User: A lone tryptophan sits in a loop of this bacterial DUF1858 domain-containing protein. How does my nanobody meet it?

Target: MNIKSIHRDITIADLAEQFPESVGYLSERGIRCLRCGEPIWGTLAEAAREKGFSETQIKQIVDVLNARSSGFNSQGKSKTQEK

Starting nanobody: QVQLVESGGGLVQPGGSLRLSCAASGFGARLENFANVGWFRQAPGQGLEAVAAILTLTDITYYADSVKGRFTISRDNSKNTLYLQMNSLRAEDTAVYYCAAQERSYYGSPPGKIYWGQGTLVTVSS

Structure prediction before any mutation:
């Protein structure tokens, strides 16, 4: 299962599993803190709306996530995911 | 059509244990094909609380803080069944427990749908 870019309606589960670097960003922005026991369920857009983000802010969140997940992965380095 | 059926609920004393099962059936209902599968609960007069989930590609698990160390989620793909082992039960664990499975999101698809079971009652009482 290969999601190549992040869409606003990506599930939090797919986001965490396929773009693990995004988990920290979600916590930083107050969207979801998965290690705090906040739920894995729902979509990125739904989670952001629950926290009061506007549609414009959701677009910005998606742009940041795509920028962090693109281009520079696997430049000869393995990453260990935090659990 | 995806169907989720919970079983294993009942009356148990504080400190006791129960194991819930959720059998998935129907066309397209293989557990490994969802983004995640898991358990919610709803206590009387309360909203739904997400209890535990498994990410189906990696088997990474997530737990609500209120159940960490006491509850264990697992699945058996050969039986297409999800489990919740509940140990050290407390009165506050009394709730209807629902099995849930979330569709993957795909490029160009509608947002991932969640399928729900009908629930199984767990009562923790002396």

Expert: That tryptophan, W41, is surrounded by the binder's N36 in CDR1, F40 in the framework, A53 in CDR2, and A100, Q102 and I114 in CDR3. On a nearby target helix, E17 hydrogen-bonds to CDR2, and D14 forms a salt bridge with binder R104. Numbering runs sequentially along each chain, without an antibody scheme. All structures here are predicted, and the binding outcomes are computed from them rather than measured.

User: What does the binder swap G38→L do?

Expert: It is predicted to impair binding. This CDR1 glycine only grazes target W41, and with leucine no reliable complex emerges. There may be too little room for a side chain.

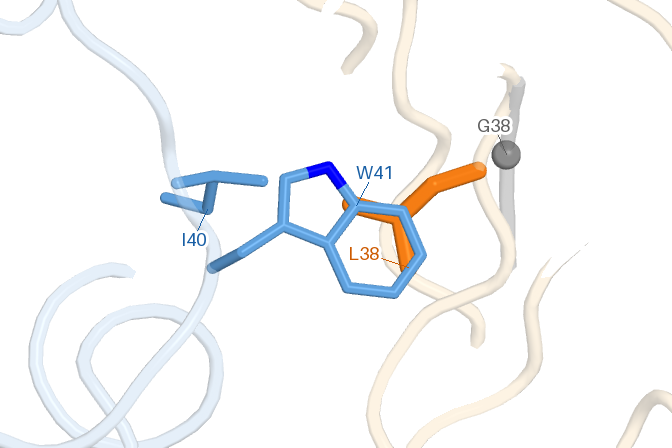
G38→L is overlaid on the earlier pose beside target I40 and W41, with the old residue gray, the new orange and the target's blue. Dashes in these pictures mark polar contacts in a single prediction; the text goes by what most predictions agree on, which may be fewer bonds.

User: What about L57→N/Y106→E?

Expert: The modelled interface deteriorates sharply. Binder L57 in CDR2 rests against target E17 and hydrogen-bonds to it through the backbone, while Y106 in CDR3 touches target M1. The polar pair yields no dependable pose, perhaps because this arrangement needs their nonpolar surface.

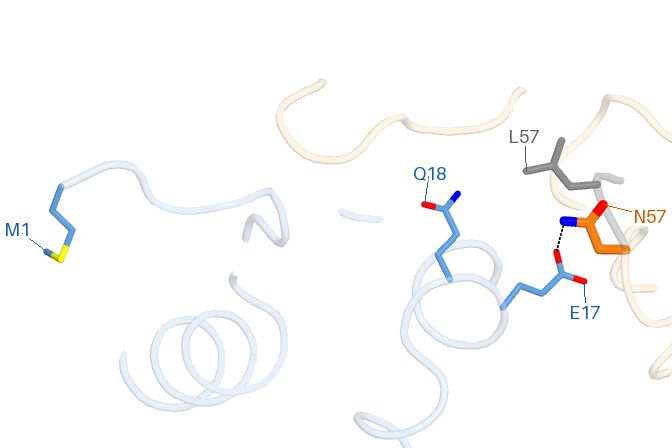
L57→N is shown with target M1, E17 and Q18.

User: And N36→Q/Q102→H?

Expert: This variant is predicted to bind more tightly and becomes the running best. Binder Q36 still meets target A13 and W41. H102 keeps the contacts with target T11 and W41 and the hydrogen bond to G42's backbone, and now also lies against G42. Binder L55 loses target I40. A flat ring and a longer amide may fit this loop more closely, though neither swap can take the credit alone.

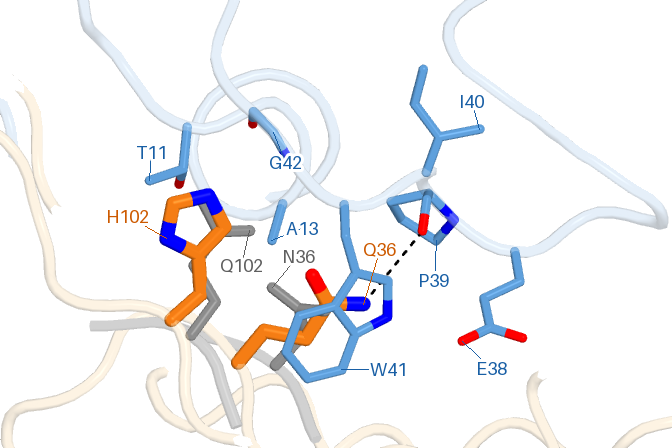
N36→Q/Q102→H appears among target T11, A13, W41 and G42.

User: Building on that, how does L55→R fare?

Expert: It is computed to be strongly unfavorable. Binder L55 in CDR2 nestles against target A13, E17 and P39, whereas the arginine variant cannot be placed with confidence. Despite the nearby acid, this spot probably suits a compact hydrophobic group.

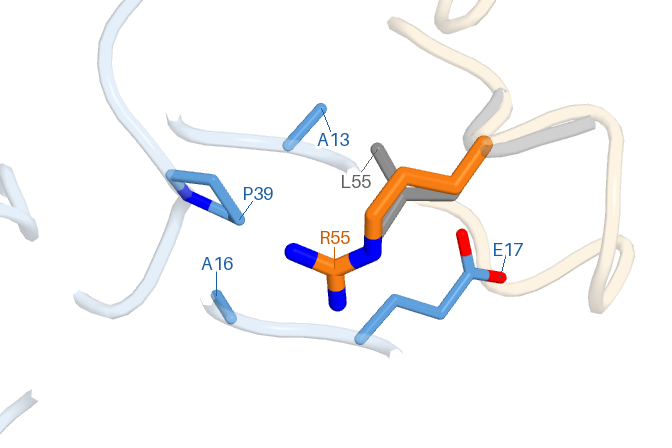
L55→R is superimposed on the earlier pose near target A13, E17 and P39.

User: What happens with Q36→M/Y62→Q?

Expert: The nanobody is predicted to bind much more weakly, with no trustworthy pose. Binder Q36 lies against target A13 and W41, and Y62 in CDR2 now covers target G37, E38 and P39. Losing the amide at one position or the broad ring at the other could be responsible.

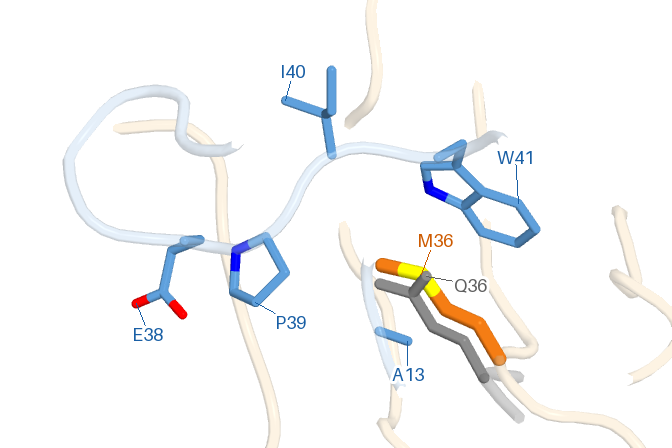
Q36→M is drawn with target A13, E38, P39 and W41.

User: How about E103→G?

Expert: The modelled interface improves, and this swap is carried forward. Both residues at this CDR3 position merely brush target T11, so direct contacts don't explain the gain. Elsewhere, binder Q36 gains a hydrogen bond to target E38, and L55 leaves target A13. Glycine may let the loop settle differently, or shedding a negative charge may help near an acidic site.

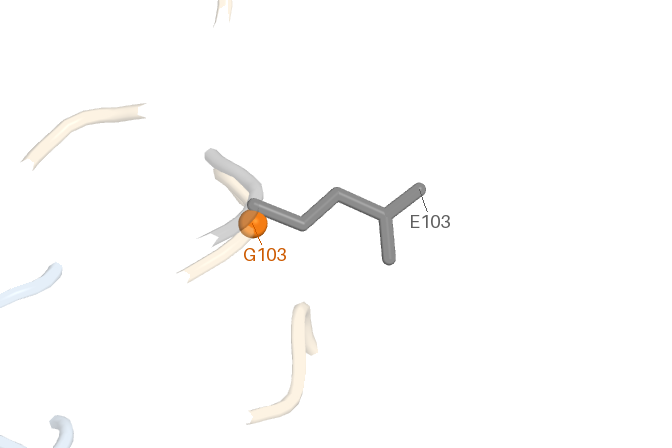
E103→G is shown with no target residue close enough to draw.

User: What does G38→L do on this background?

Expert: It is predicted to impair binding severely. Glycine's glancing contact with target W41 again gives way to an uncertain placement, consistent with crowding beside the tryptophan.

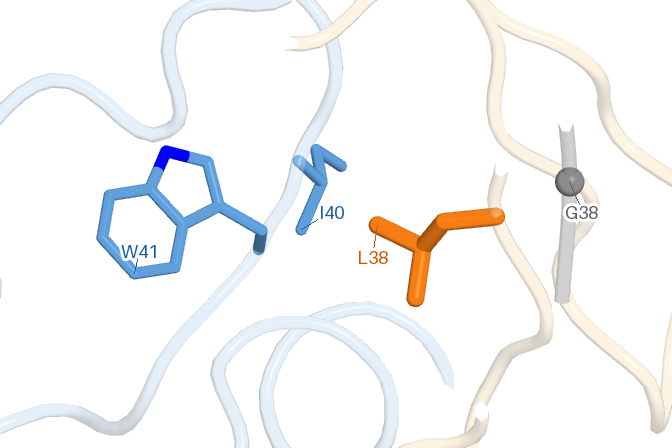
G38→L appears beside target I40 and W41.

User: And L55→H/Y62→R?

Expert: That pair is computed to be highly unfavorable. Binder L55 and Y62 both touch target P39, with L55 also on target E17 and Y62 on target G37 and E38. No convincing complex remains, possibly because the more polar replacements cover the proline poorly.

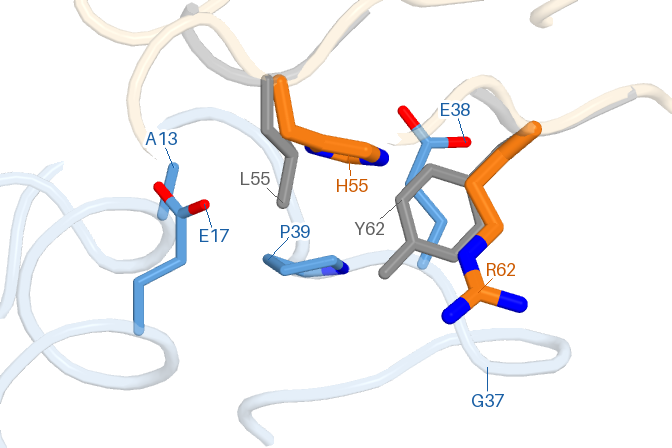
L55→H/Y62→R is laid over the earlier pose near target E17, G37, E38 and P39.

User: What comes of Q36→V/L57→S?

Expert: Much weaker binding is predicted, without a reliable pose. Binder Q36 touches target A13 and W41 and hydrogen-bonds to E38 and the P39 backbone, bonds that valine's side chain cannot make. Binder L57 now rests on target M1 and Q18, which serine may be too short to reach.

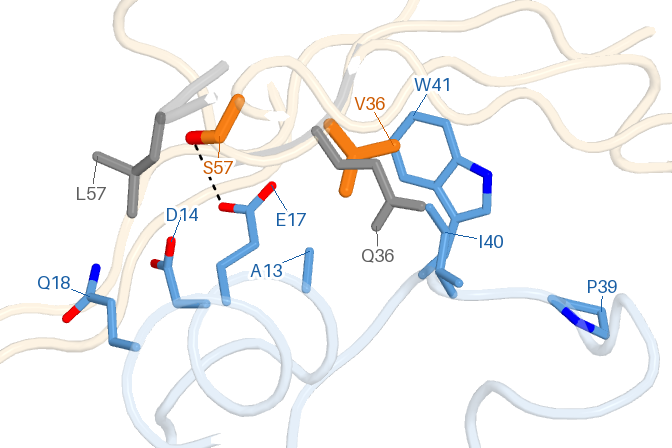
Q36→V/L57→S is pictured with target A13, Q18, P39 and W41.

User: How does L57→H/I114→L compare?

Expert: Predicted binding is essentially unchanged, so the running best stays. Binder H57 adds hydrogen bonds to target Q18 and the M1 backbone and touches E17, while L114, like isoleucine, meets target W41. Binder Y106 gains contacts with target I3, S5 and H7. However, binder Q36 loses both hydrogen bonds and Y62 leaves target G37, so gains and losses may cancel.

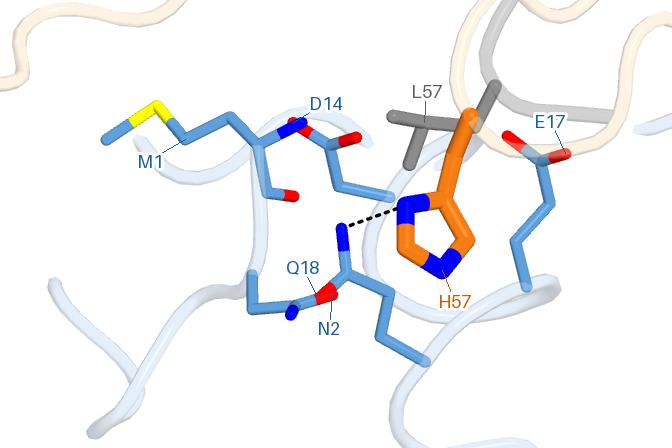
L57→H is shown near target M1, E17 and Q18.

User: What about A35→L/H102→Q?

Expert: The modelled interface deteriorates greatly, leaving the pose uncertain. Binder A35 in CDR1 and H102 both touch target T11, and H102 also holds target W41 and G42. The starting design accommodates Q102, which makes leucine's bulk a suspect, but this round doesn't separate them.

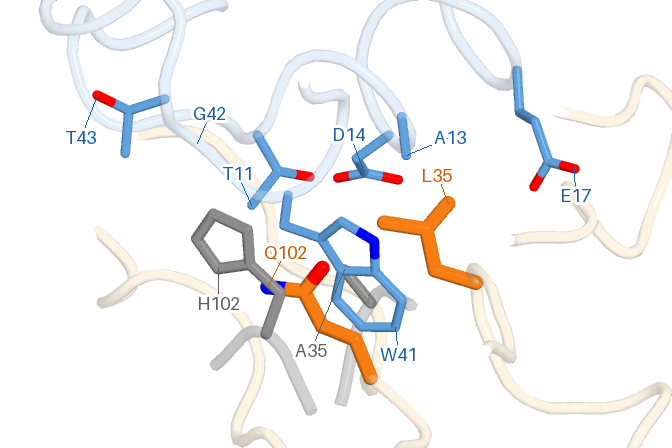
A35→L/H102→Q appears with target T11, W41 and G42.

User: And T58→Y/I114→Y?

Expert: This design is predicted to bind far more weakly. Binder T58 in CDR2 hydrogen-bonds to target E17, and I114 lies against target W41. The variant adopts a different pose, with Y58 on target Q60 and Y114 on target I3, suggesting that the original arrangement cannot house one or both rings.

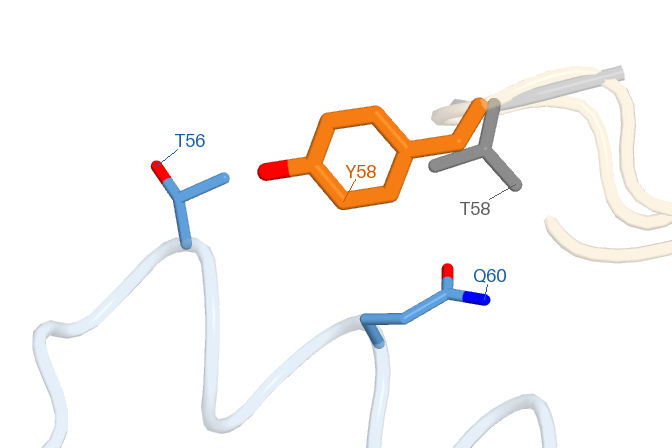
T58→Y is shown near target T56 and Q60, with the old binder laid onto the new pose.

User: What does G38→A/R104→D give?

Expert: A large loss of binding is predicted, with no credible placement. Binder R104 in CDR3 touches target M1 and forms the salt bridge with D14, which aspartate would likely repel. Alanine may also crowd target W41, which glycine only skims.

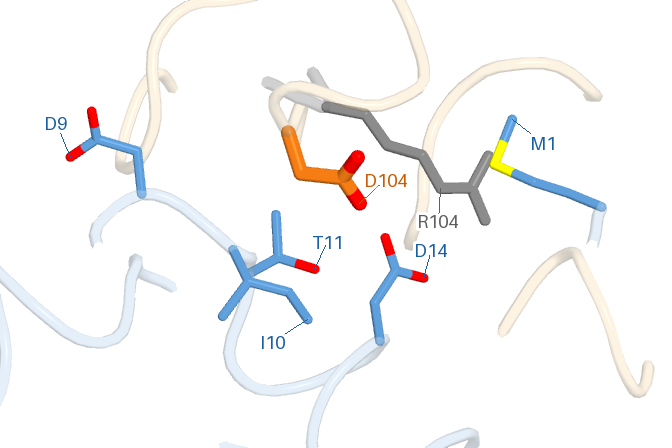
R104→D is overlaid on the earlier pose near target M1, T11 and D14.

User: How about L57→Y/R104→W?

Expert: These swaps are computed to be very unfavorable. Binder L57 and R104 share target M1 and reach target Q18 and D14 respectively, but the aromatic pair finds no dependable pose. Tryptophan cannot form the salt bridge, and either ring may be too bulky.

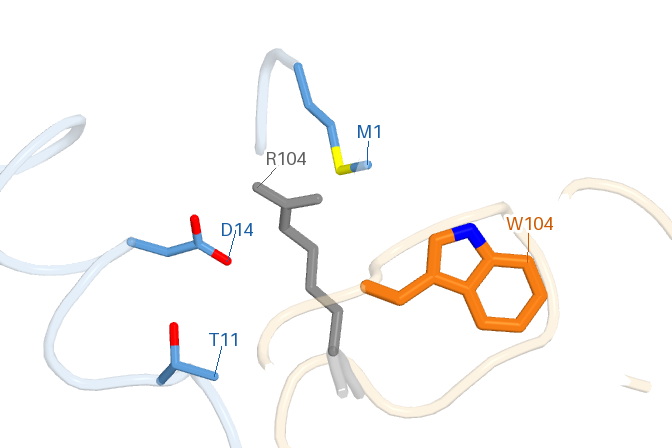
R104→W is drawn beside target M1, T11 and D14.

User: What happens with H102→F/Y106→G?

Expert: They are predicted to impair binding heavily, and the pose becomes unreliable. Phenylalanine keeps a ring but lacks histidine's nitrogens, probably costing the hydrogen bond to the target's G42 backbone. Glycine also removes the side chain that touches target M1.

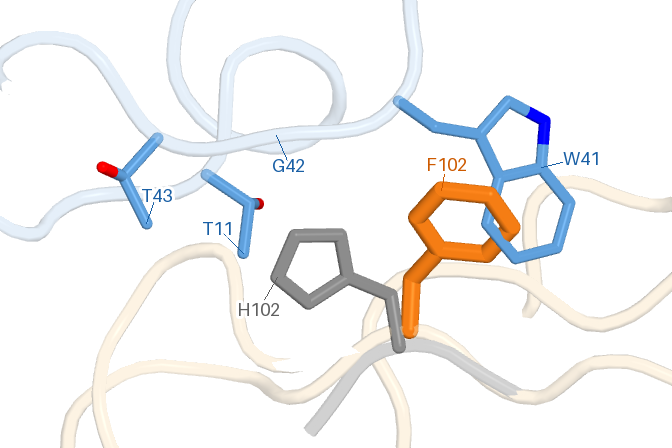
H102→F is superimposed on the earlier pose beside target T11, W41 and G42.

User: And G38→A/I114→T?

Expert: The modelled interface deteriorates markedly, with no well-defined complex. Both binder positions border target W41, G38 lightly and I114 more fully. Alanine adds bulk where space may be scarce, while threonine offers the indole less hydrophobic surface. Either could matter.

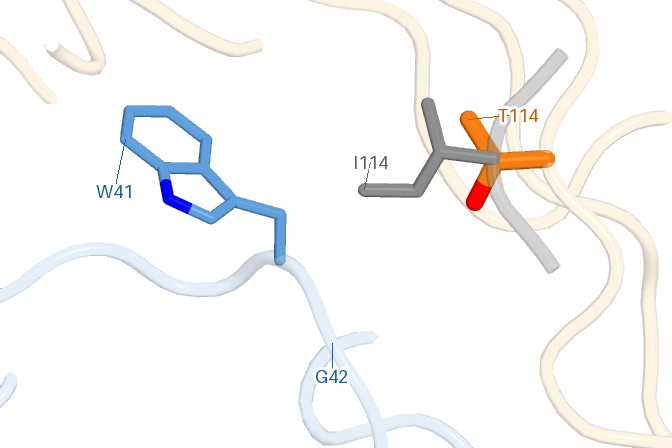
I114→T is shown with target W41 and G42.

User: How does T58→P/S105→K fare?

Expert: It is predicted to bind much more weakly. Binder P58 still touches target E17 but lacks threonine's hydrogen bond. In CDR3, S105 hydrogen-bonds to the target's D9 backbone, whereas lysine rests on target H7 instead. Binder Q36 also loses its bond to target E38, and Y62 leaves target G37. Together, the lost hydrogen bonds plausibly contribute to the drop.

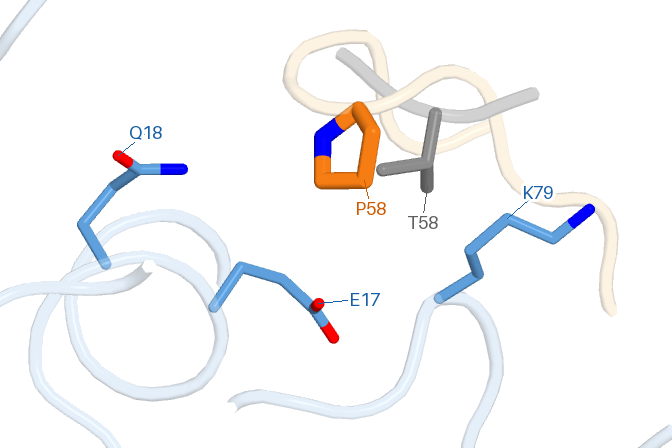
T58→P appears near target E17, Q18 and K79.

User: What does I114→L do alone?

Expert: It is computed to be unfavorable. Leucine still meets target W41, but the hydrogen bonds from binder Q36 to target E38 and from H102 to target G42 disappear, as does Y62's contact with target G37. Isoleucine's shape may position the tryptophan loop for its other partners. This also suggests that H57 compensates for L114 in their earlier pairing.

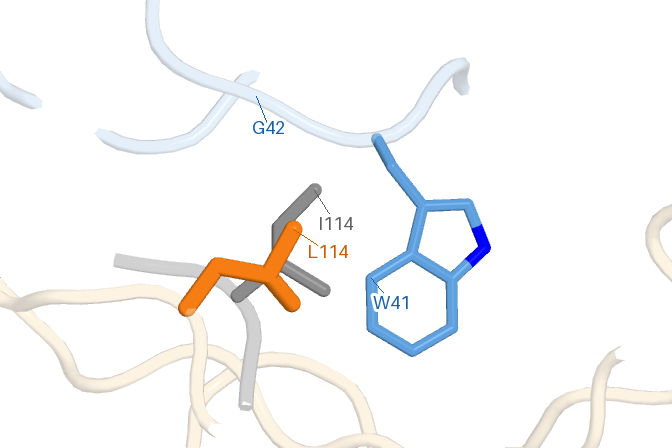
I114→L is pictured beside target W41 and G42.

User: And L57→N/Y106→E on the current running best?

Expert: Here the pair is predicted to improve binding and is kept. Binder N57 exchanges leucine's contacts with target M1 and Q18 for a hydrogen bond to the M1 backbone. E106 still touches target M1 and gains a hydrogen bond to target H7, though it sits near the like charge of D14. Binder Y107 gains target M1, S105 loses target D9, and R104 keeps its salt bridge with less packing against target D14.

The same pair is strongly unfavorable in the starting model, where L57 engages target E17. The intervening swaps probably shift the loops so that these polar groups find partners.

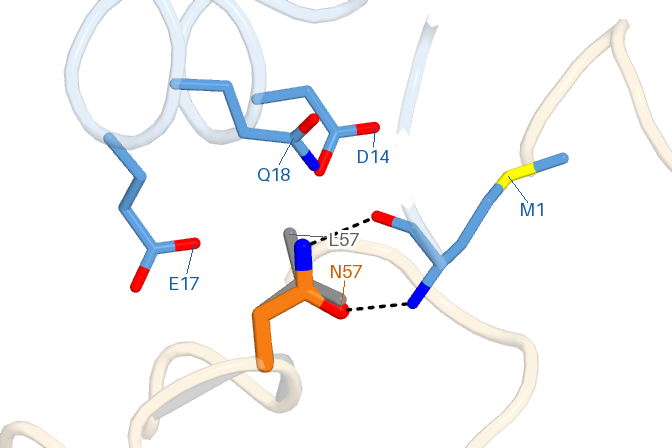
L57→N is shown with target M1, D14, E17 and Q18.

User: Which design is best overall, and what does this target want?

Expert: The best carries N36→Q/L57→N/Q102→H/E103→G/Y106→E. Its modelled interface is confident, and it is predicted to bind far more tightly than the start.

Final nanobody: QVQLVESGGGLVQPGGSLRLSCAASGFGARLENFAQVGWFRQAPGQGLEAVAAILTNTDITYYADSVKGRFTISRDNSKNTLYLQMNSLRAEDTAVYYCAAHGRSEYGSPPGKIYWGQGTLVTVSS

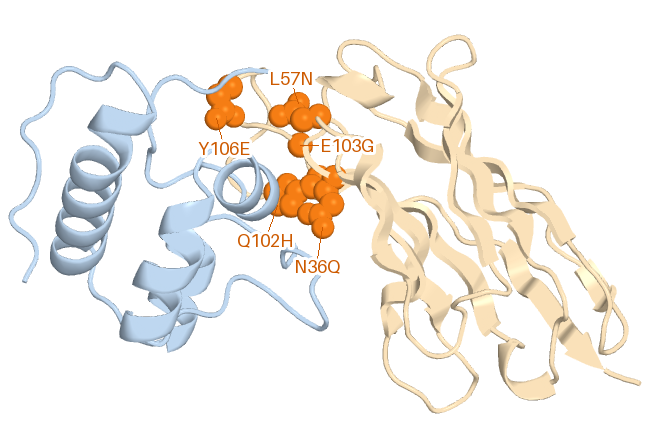
The whole final complex shows the target in pale blue, the binder in pale orange and the side chains changed from the start as orange spheres.

The predictions favor a close-fitting pocket for target W41, lined by binder F40, A100 and I114, with Q36 and H102 both touching the ring and hydrogen-bonding to its loop. They favor hydrophobic L55 and aromatic Y62 over target P39, a small hydrogen-bonding T58 at target E17, and positive R104 at target D14. With Q36, H102 and G103 in place, polar N57 and E106 together suit the target's N-terminal segment.

Single swaps argue against leucine at binder positions 38 and 114 and arginine at 55. Paired swaps suggest, less directly, avoiding bulk at 35 and 58 and preserving the ring at 62, the charge at 104 and the hydrogen-bonding groups at 36 and 102. They also favor revisiting a rejected swap once the rest of the interface has changed.